# Tuning a nanobody against the archaeal UPF0147 protein ENO35_04000

Target sequence: MSKAEEELRAVIEVFDDLIGDQSIPRNLRKVITETKEKLMSKKDSLDLRIASAIFALEDLVNDPSLPIHARSSIFTIIGKLESISSSLS

Starting nanobody, numbered sequentially along the chain: QVQLVETGGGLVQPGGSLKLSCAASGSIYIVGFWGWYRQAPGKQRELVATMFRGRSRISEDSVKGRFTISRDNAKNTVYLQMNSLKPEDTAVYYCNALTRRNPTPQYWGQGTQVTVSS

This is the structural model for those sequences.
Amino acid sequence: MSKAEEELRAVIEVFDDLIGDQSIPRNLRKVITETKEKLMSKKDSLDLRIASAIFALEDLVNDPSLPIHARSSIFTIIGKLESISSSLS
Amino acid sequence: QVQLVETGGGLVQPGGSLKLSCAASGSIYIVGFWGWYRQAPGKQRELVATMFRGRSRISEDSVKGRFTISRDNAKNTVYLQMNSLKPEDTAVYYCNALTRRNPTPQYWGQGTQVTVSS
Repeated sequence: MSKAEEELRAVIEVFDDLIGDQSIPRNLRKVITETKEKLMSKKDSLDLRIASAIFALEDLVNDPSLPIHARSSIFTIIGKLESISSSLS
Repeated sequence: QVQLVETGGGLVQPGGSLKLSCAASGSIYIVGFWGWYRQAPGKQRELVATMFRGRSRISEDSVKGRFTISRDNAKNTVYLQMNSLKPEDTAVYYCNALTRRNPTPQYWGQGTQVTVSS
């Protein structure tokens, strides 16, 4: 298993924590779930899946109904995804 | 709506060069991801190169050192410079784009044929 795949698995665990967080509005948890599913799908290259996930999460973090602690977690995910993306070079 | 148009393909001898272009036209806000892919007859489409927020990557080892990806944001265009072409580079080349604020999924062009043959 590549280092990138191991790092991605750790990111997915943070996604799962957010999806189970009842303080996050249901419509936003649905977006988080959909983002996780696209990130895990093997239909597209990892490069594309990471870029798509980062864009979706950047839109999500700007939603005013997102709790502050969830916003912090999402920024952490974005940072980890950027790191994985840059390590693919 | 957004259209991707690939150009620059053609017939070239081994060792030759081609520069492919992909222009995005229509209403798009920000292209944050470009990808070049190719599909040879009877094979699956494979990723060749990416440009993500100014970071380039050549994803196929067989083309590293021979292919270079670049972009011109003012023209909303991505390029693939292909040098030292080999018969195994023969394929239809596709570009793909992902925008930041477009709710529509990623876009695909119709492709441009590259044939490397004597």

Every structure and outcome here is a model's prediction, and none is a laboratory measurement.

## 1. What does L98N do to CDR3?

The nanobody's Leu98 rests against Leu48, Ala51, Ser52 and Phe55 on a target helix. Replacing it with asparagine is predicted to weaken binding sharply.

Asn98 only grazes Leu48 and Ser52, and the salt bridge from the nanobody's Arg100 to target Glu58 disappears. A polar amide is probably a poor substitute for leucine on this largely nonpolar patch.

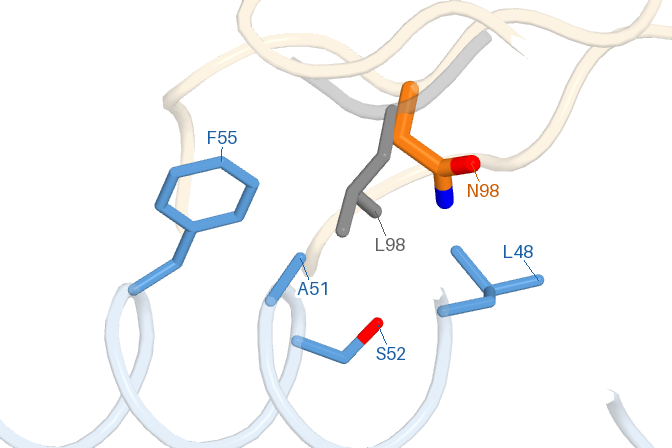
L98N beside target Leu48, Ala51, Ser52 and Phe55, with the old side chain gray, the new one orange and the target's residues blue. The close-ups each come from a single predicted structure, whose polar contacts are dashed; the text goes by what most predictions agree on, which may be fewer bonds.

## 2. How do R55P and L98S fare together?

Back on the starting design, this round changes Leu98 again, along with CDR2's Arg55, which touches target Ser86. Predicted binding is greatly reduced.

The model cannot place this nanobody reliably. Serine may leave the nonpolar patch uncovered and proline may distort CDR2, but their effects cannot be separated.

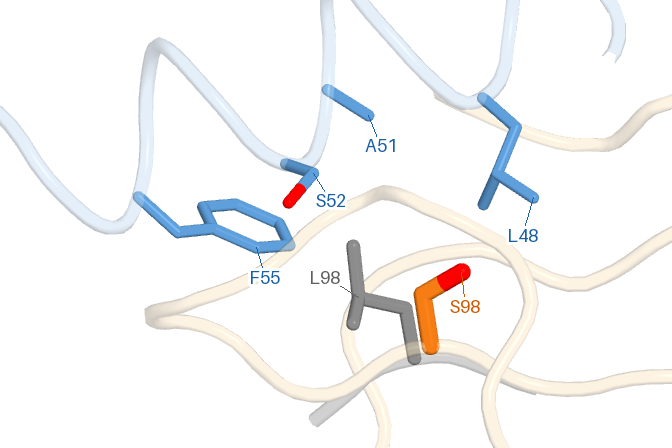
L98S, overlaid on the earlier design's pose, near target Leu48, Ala51, Ser52 and Phe55.

## 3. Arginine or lysine: what happens with R100K?

Arg100 in CDR3 lies against target Phe55 and forms a salt bridge with Glu58. The swap is predicted to strengthen binding, making this the current lead.

Lys100 keeps the Phe55 contact without the salt bridge, while the nanobody's Arg53 loses touch with Phe55. These losses don't explain the gain, though they suggest that this particular bridge is dispensable.

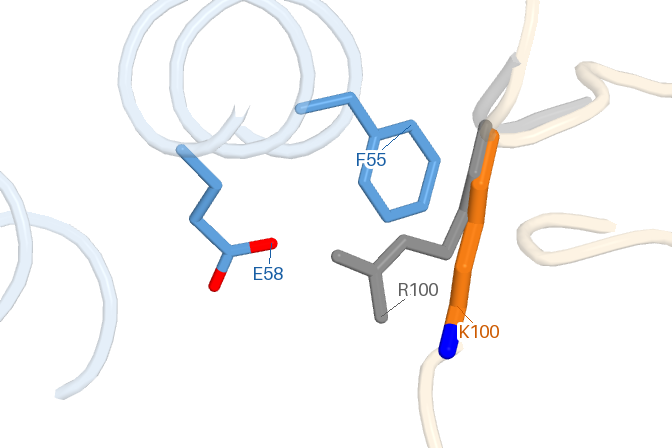
R100K with target Phe55 and Glu58.

## 4. What comes of pairing F33Y with R53L?

Phe33 in CDR1 covers target Asp47, Leu48 and Ala51, and Arg53 in CDR2 makes salt bridges to Glu58 and Glu82. Predicted binding is improved, and both mutations join the current lead.

Tyr33 keeps the same neighbors, while Leu53 simply leans on Glu82. The nanobody's Tyr37 loses its hydrogen bond to target Ser45, and its Phe52 loses contact with Ser85. The contacts offer no clear reason for the gain, and neither mutation can claim it alone.

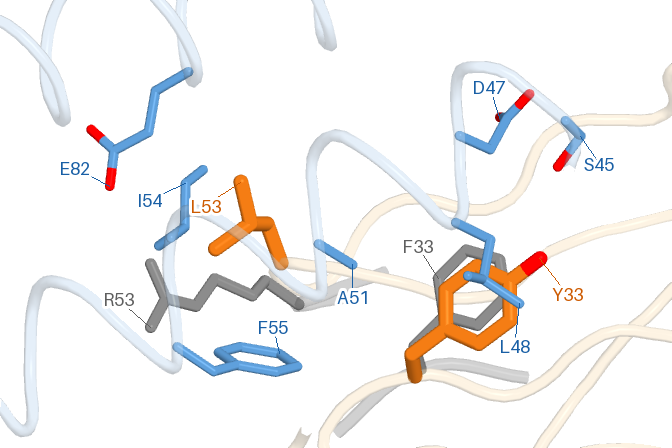
F33Y and R53L among target Ser45, Asp47, Leu48, Ala51, Ile54, Phe55 and Glu82.

## 5. Where do K100R and R101L take CDR3?

In the current lead, Lys100 touches target Phe55 and Arg101 forms a salt bridge with Asp59. Changing both is predicted to weaken binding, so neither mutation is kept.

Arg100 regains the Glu58 bridge and Tyr37 its hydrogen bond, but Leu101 finds no stable partner and the nanobody's Pro103 leaves target Ala56. Arginine was already the less favored choice at position 100, and losing the Asp59 pairing may add to the cost.

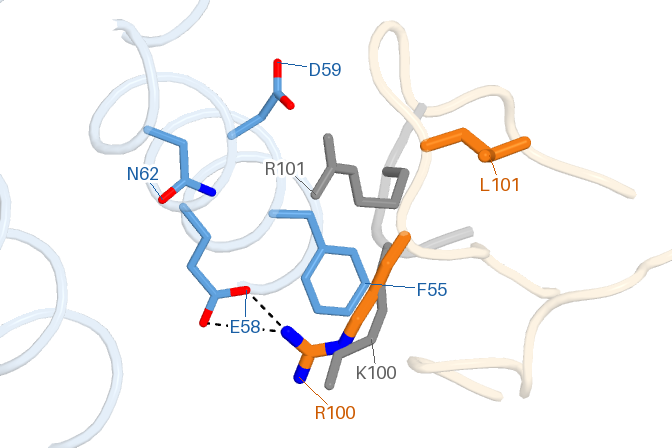
K100R and R101L near target Phe55, Glu58, Asp59 and Asn62.

## 6. How does Q106D change things?

Gln106 in CDR3 hydrogen-bonds to Asp44 in a target loop and sits against Leu48. With aspartate here, predicted binding is reduced, and glutamine stays.

Asp106 loses the hydrogen bond and only brushes Leu48, although Phe52 recovers its contact with target Ser85. Aspartate is shorter, cannot normally donate a hydrogen bond and likely repels Asp44.

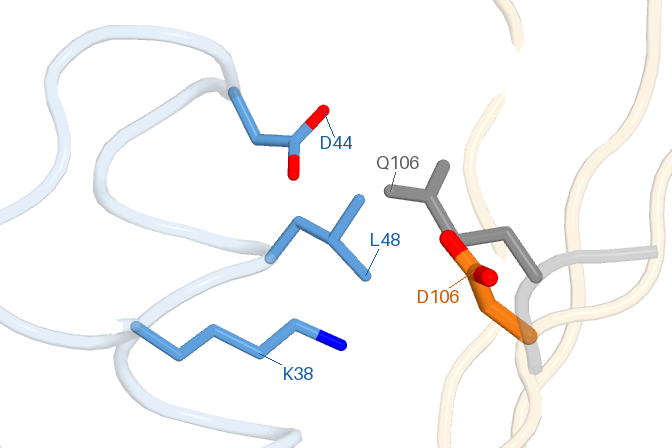
Q106D with target Lys38, Asp44 and Leu48.

## 7. What about R57H alongside K100R?

Arg57 in CDR2 forms a salt bridge with target Asp47 and lies along Leu88 and Ser89, while Lys100 meets Phe55. The pair is predicted to weaken binding substantially and is dropped.

His57 hydrogen-bonds to Asp47 and the Leu88 backbone but no longer reaches Ser89, and Arg100 again pairs with Glu58. Mostly neutral histidine may be a poor stand-in for arginine beside an acid, though K100R could share the blame.

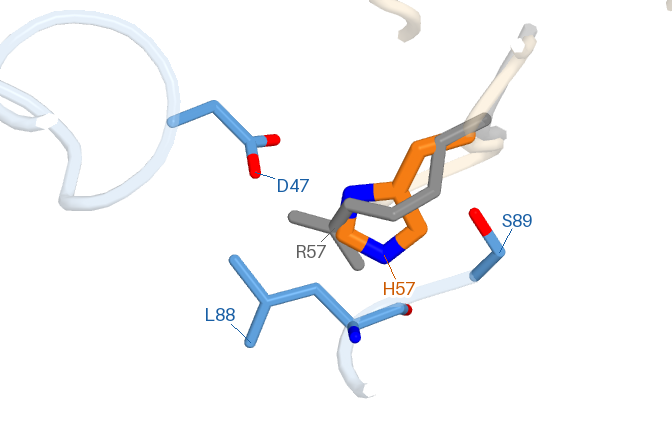
R57H beside target Asp47, Leu88 and Ser89.

## 8. How does K100L sit with a phenylalanine neighbor?

This mutation puts a nonpolar side chain where Lys100 meets target Phe55. Predicted binding is reduced, so lysine remains.

Leu100 still touches Phe55. Tyr37 and Phe52 recover their contacts with target Ser45 and Ser85, while Pro103 loses Ala56. Lysine has now outperformed both arginine and leucine, perhaps because it combines a slim, flexible chain with a positive charge near the target's acidic residues.

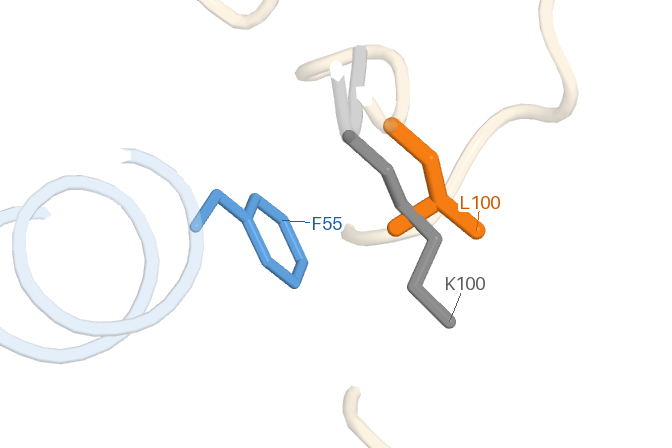
K100L next to target Phe55.

## 9. What follows from F52L and L98R?

CDR2's Phe52 nestles against target Ile50, Ala51, Ile54 and Phe55, and Leu98 covers the adjoining patch of Leu48, Ala51, Ser52 and Phe55. Predicted binding is reduced drastically, leaving the current lead in place.

No trustworthy arrangement of the complex emerges. Removing an aromatic ring while adding a charge plausibly disrupts the nonpolar center, but neither change is tested alone.

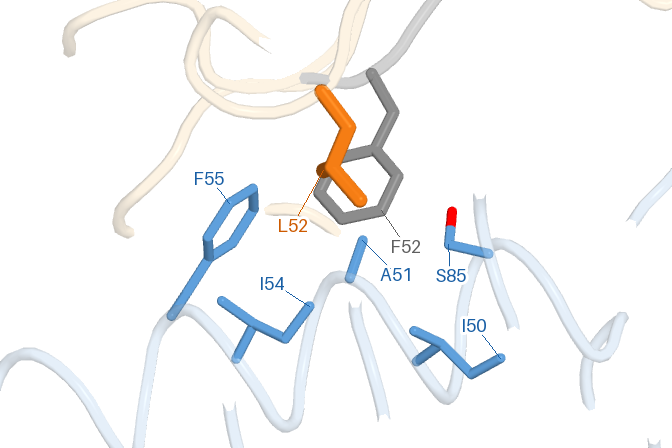
F52L with target Ile50, Ala51, Ile54, Phe55 and Ser85.

## 10. How do R101L and Q106D combine?

Arg101 pairs with target Asp59, and Gln106 contacts Asp44 and Leu48. Together, the mutations are predicted to weaken binding severely, and both are discarded.

The model is unsure where the nanobody sits. Q106D alone was less damaging, which suggests that losing Arg101 carries its own cost, at least in this combination.

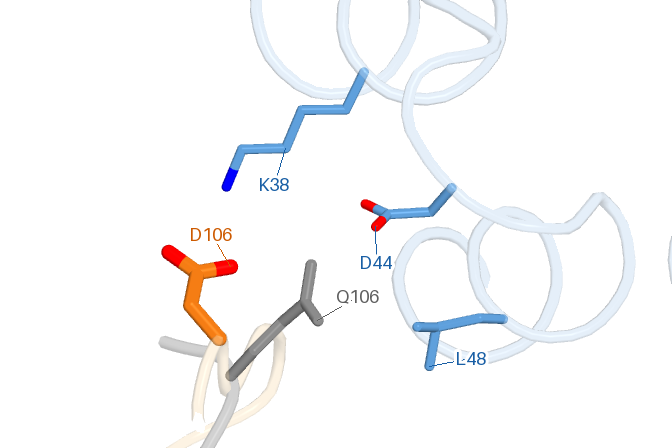
Q106D shown near target Lys38, Asp44 and Leu48.

## 11. What happens with N96V at the base of CDR3?

The nanobody's Asn96 makes only glancing contact with target Leu48. Valine brings a steep reduction in predicted binding and is not kept.

Val96 has no lasting contact with the target. Elsewhere, the nanobody's Thr50 loses its hold on Asp47 and Pro103 leaves Phe55, although Tyr33, Tyr37 and Arg57 gain contacts. Such scattered changes suggest that Asn96 helps position the binding surface.

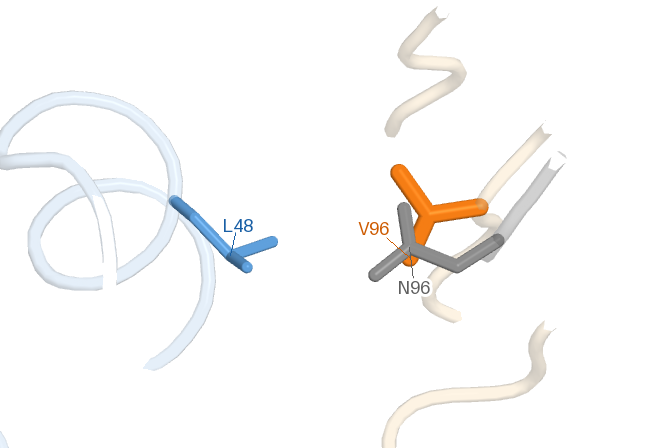
N96V near target Leu48.

## 12. What does G32F do in CDR1?

The nanobody's Gly32 just skims target Phe55. Adding an aromatic ring here is predicted to weaken binding greatly, and glycine stays.

The variant has no dependable modelled position on the target. There may be no room for the ring, or the loop may need a backbone shape that favors glycine.

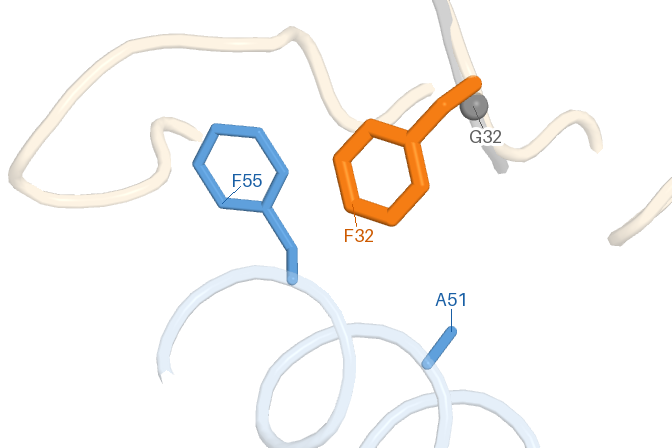
G32F with target Ala51 and Phe55.

## 13. How does Y33F play out with R101L?

Tyr33 covers target Asp47, Leu48 and Ala51, while Arg101 pairs with Asp59. Predicted binding is much reduced, so the current lead stands.

Phe33 keeps the same partners, but Leu101 makes no persistent contact. Within CDR3, Asn102 gains a hydrogen bond to target Asp59, Pro103 leaves Phe55 and Ala56, and Gln106 loses its bond to Asp44. This rearrangement makes R101L a suspect, though the missing tyrosine hydroxyl may matter too.

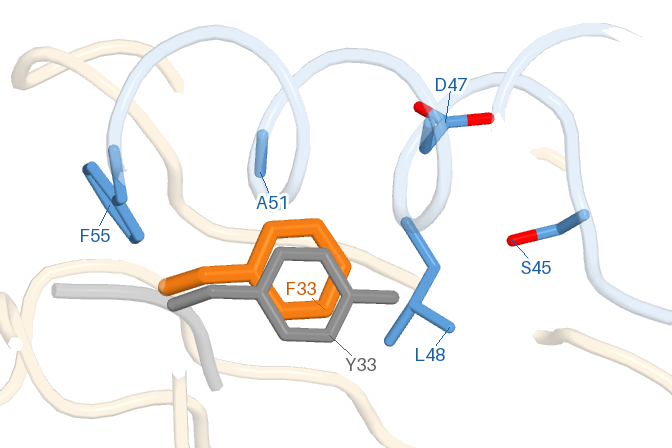
Y33F among target Ser45, Asp47, Leu48, Ala51 and Phe55.

## 14. What do T99D and T104S bring to CDR3?

Thr99 only brushes target Phe55, and Thr104 has no consistent partner. This pair is predicted to strengthen binding, and both mutations enter the current lead.

Ser104 hydrogen-bonds to target Lys38, while Asp99 makes no regular contact. In CDR2, Phe52 picks up target Asp47 and Ser85, and Leu53 reaches Ile54. The new bond and closer fit are plausible contributors, but the credit cannot be divided between the mutations.

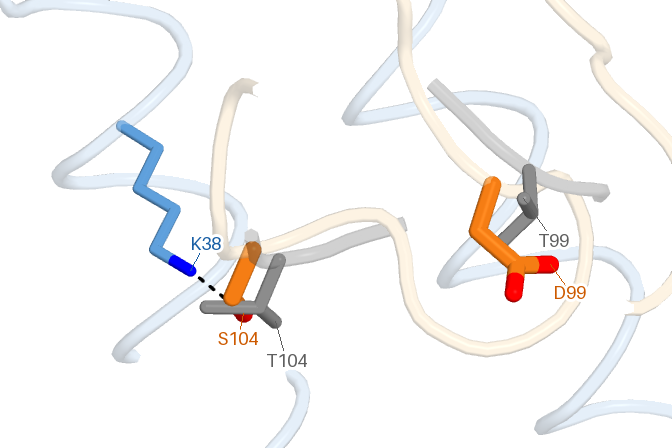
T104S and T99D with target Lys38.

## 15. How does G32Y compare?

This round places a ring with a polar hydroxyl at Gly32, which earlier only grazed target Phe55. Predicted binding is sharply reduced, and the mutation is set aside.

As with phenylalanine, the model finds no convincing placement. Bulk or the loss of glycine's flexibility could explain both results. Small side chains remain untested.

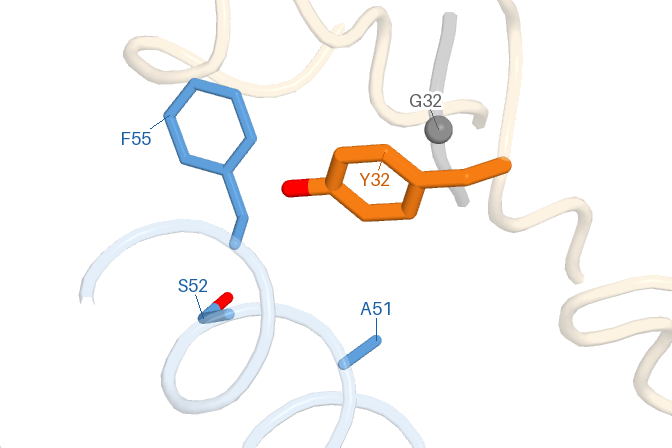
G32Y near target Ala51, Ser52 and Phe55.

## 16. What is the effect of T50Y with S104R?

Thr50 in CDR2 sits against target Asp47 and hydrogen-bonds to it, while Ser104 bonds to Lys38. Enlarging both is predicted to weaken binding heavily, so neither change is carried forward.

The modelled complex is too uncertain to read. Tyrosine could crowd Asp47 and arginine could repel Lys38, and either or both may be responsible.

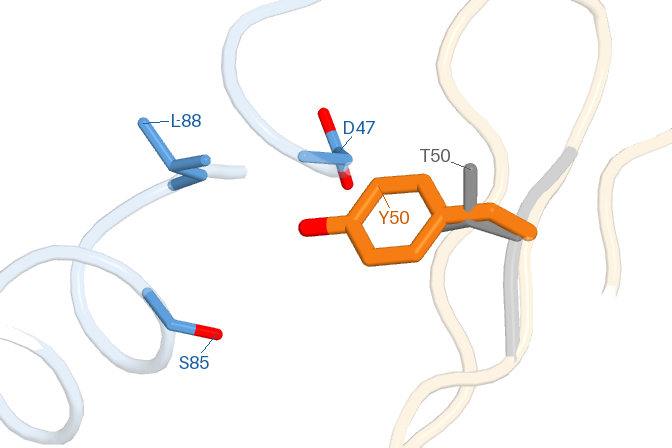
T50Y, superimposed on the earlier design's pose, with target Asp47, Ser85 and Leu88.

## The final design

The best design comes from round 14 and carries F33Y, R53L, T99D, R100K and T104S. Its predicted binding is greatly improved over the start, and the model is confident in its interface.

Final sequence: QVQLVETGGGLVQPGGSLKLSCAASGSIYIVGYWGWYRQAPGKQRELVATMFLGRSRISEDSVKGRFTISRDNAKNTVYLQMNSLKPEDTAVYYCNALDKRNPSPQYWGQGTQVTVSS

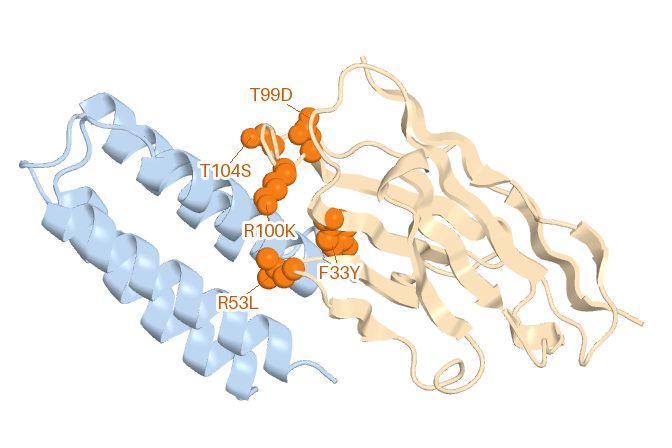
The final complex, with the target pale blue, the nanobody pale orange and side chains that differ from the start as orange spheres.

## What this target wants from a binder

The predictions favor nonpolar and aromatic cover for the target's helical face around Leu48, Ala51, Ile54 and Phe55. The nanobody supplies it through Tyr33, Phe52, Leu53, Leu98 and Pro103, with lysine the best residue tried at position 100, beside Phe55. Every design with a polar or charged replacement for Leu98 fares far worse.

Around that center, they favor well-matched polar partners: small Thr50 and positive Arg57 for target Asp47, the Gln106 amide for Asp44, and the Ser104 hydroxyl for Lys38. Keeping Arg101 also looks prudent, although it is never changed alone and its Asp59 bridge is not among the final design's main contacts.

The predictions disfavor aromatic rings at the nanobody's Gly32, valine at Asn96 and an acid facing target Asp44, so a position with little contact is not necessarily free to change. Nor do they reward every salt bridge, since predicted binding improves in the rounds that give up those to target Glu58 and Glu82.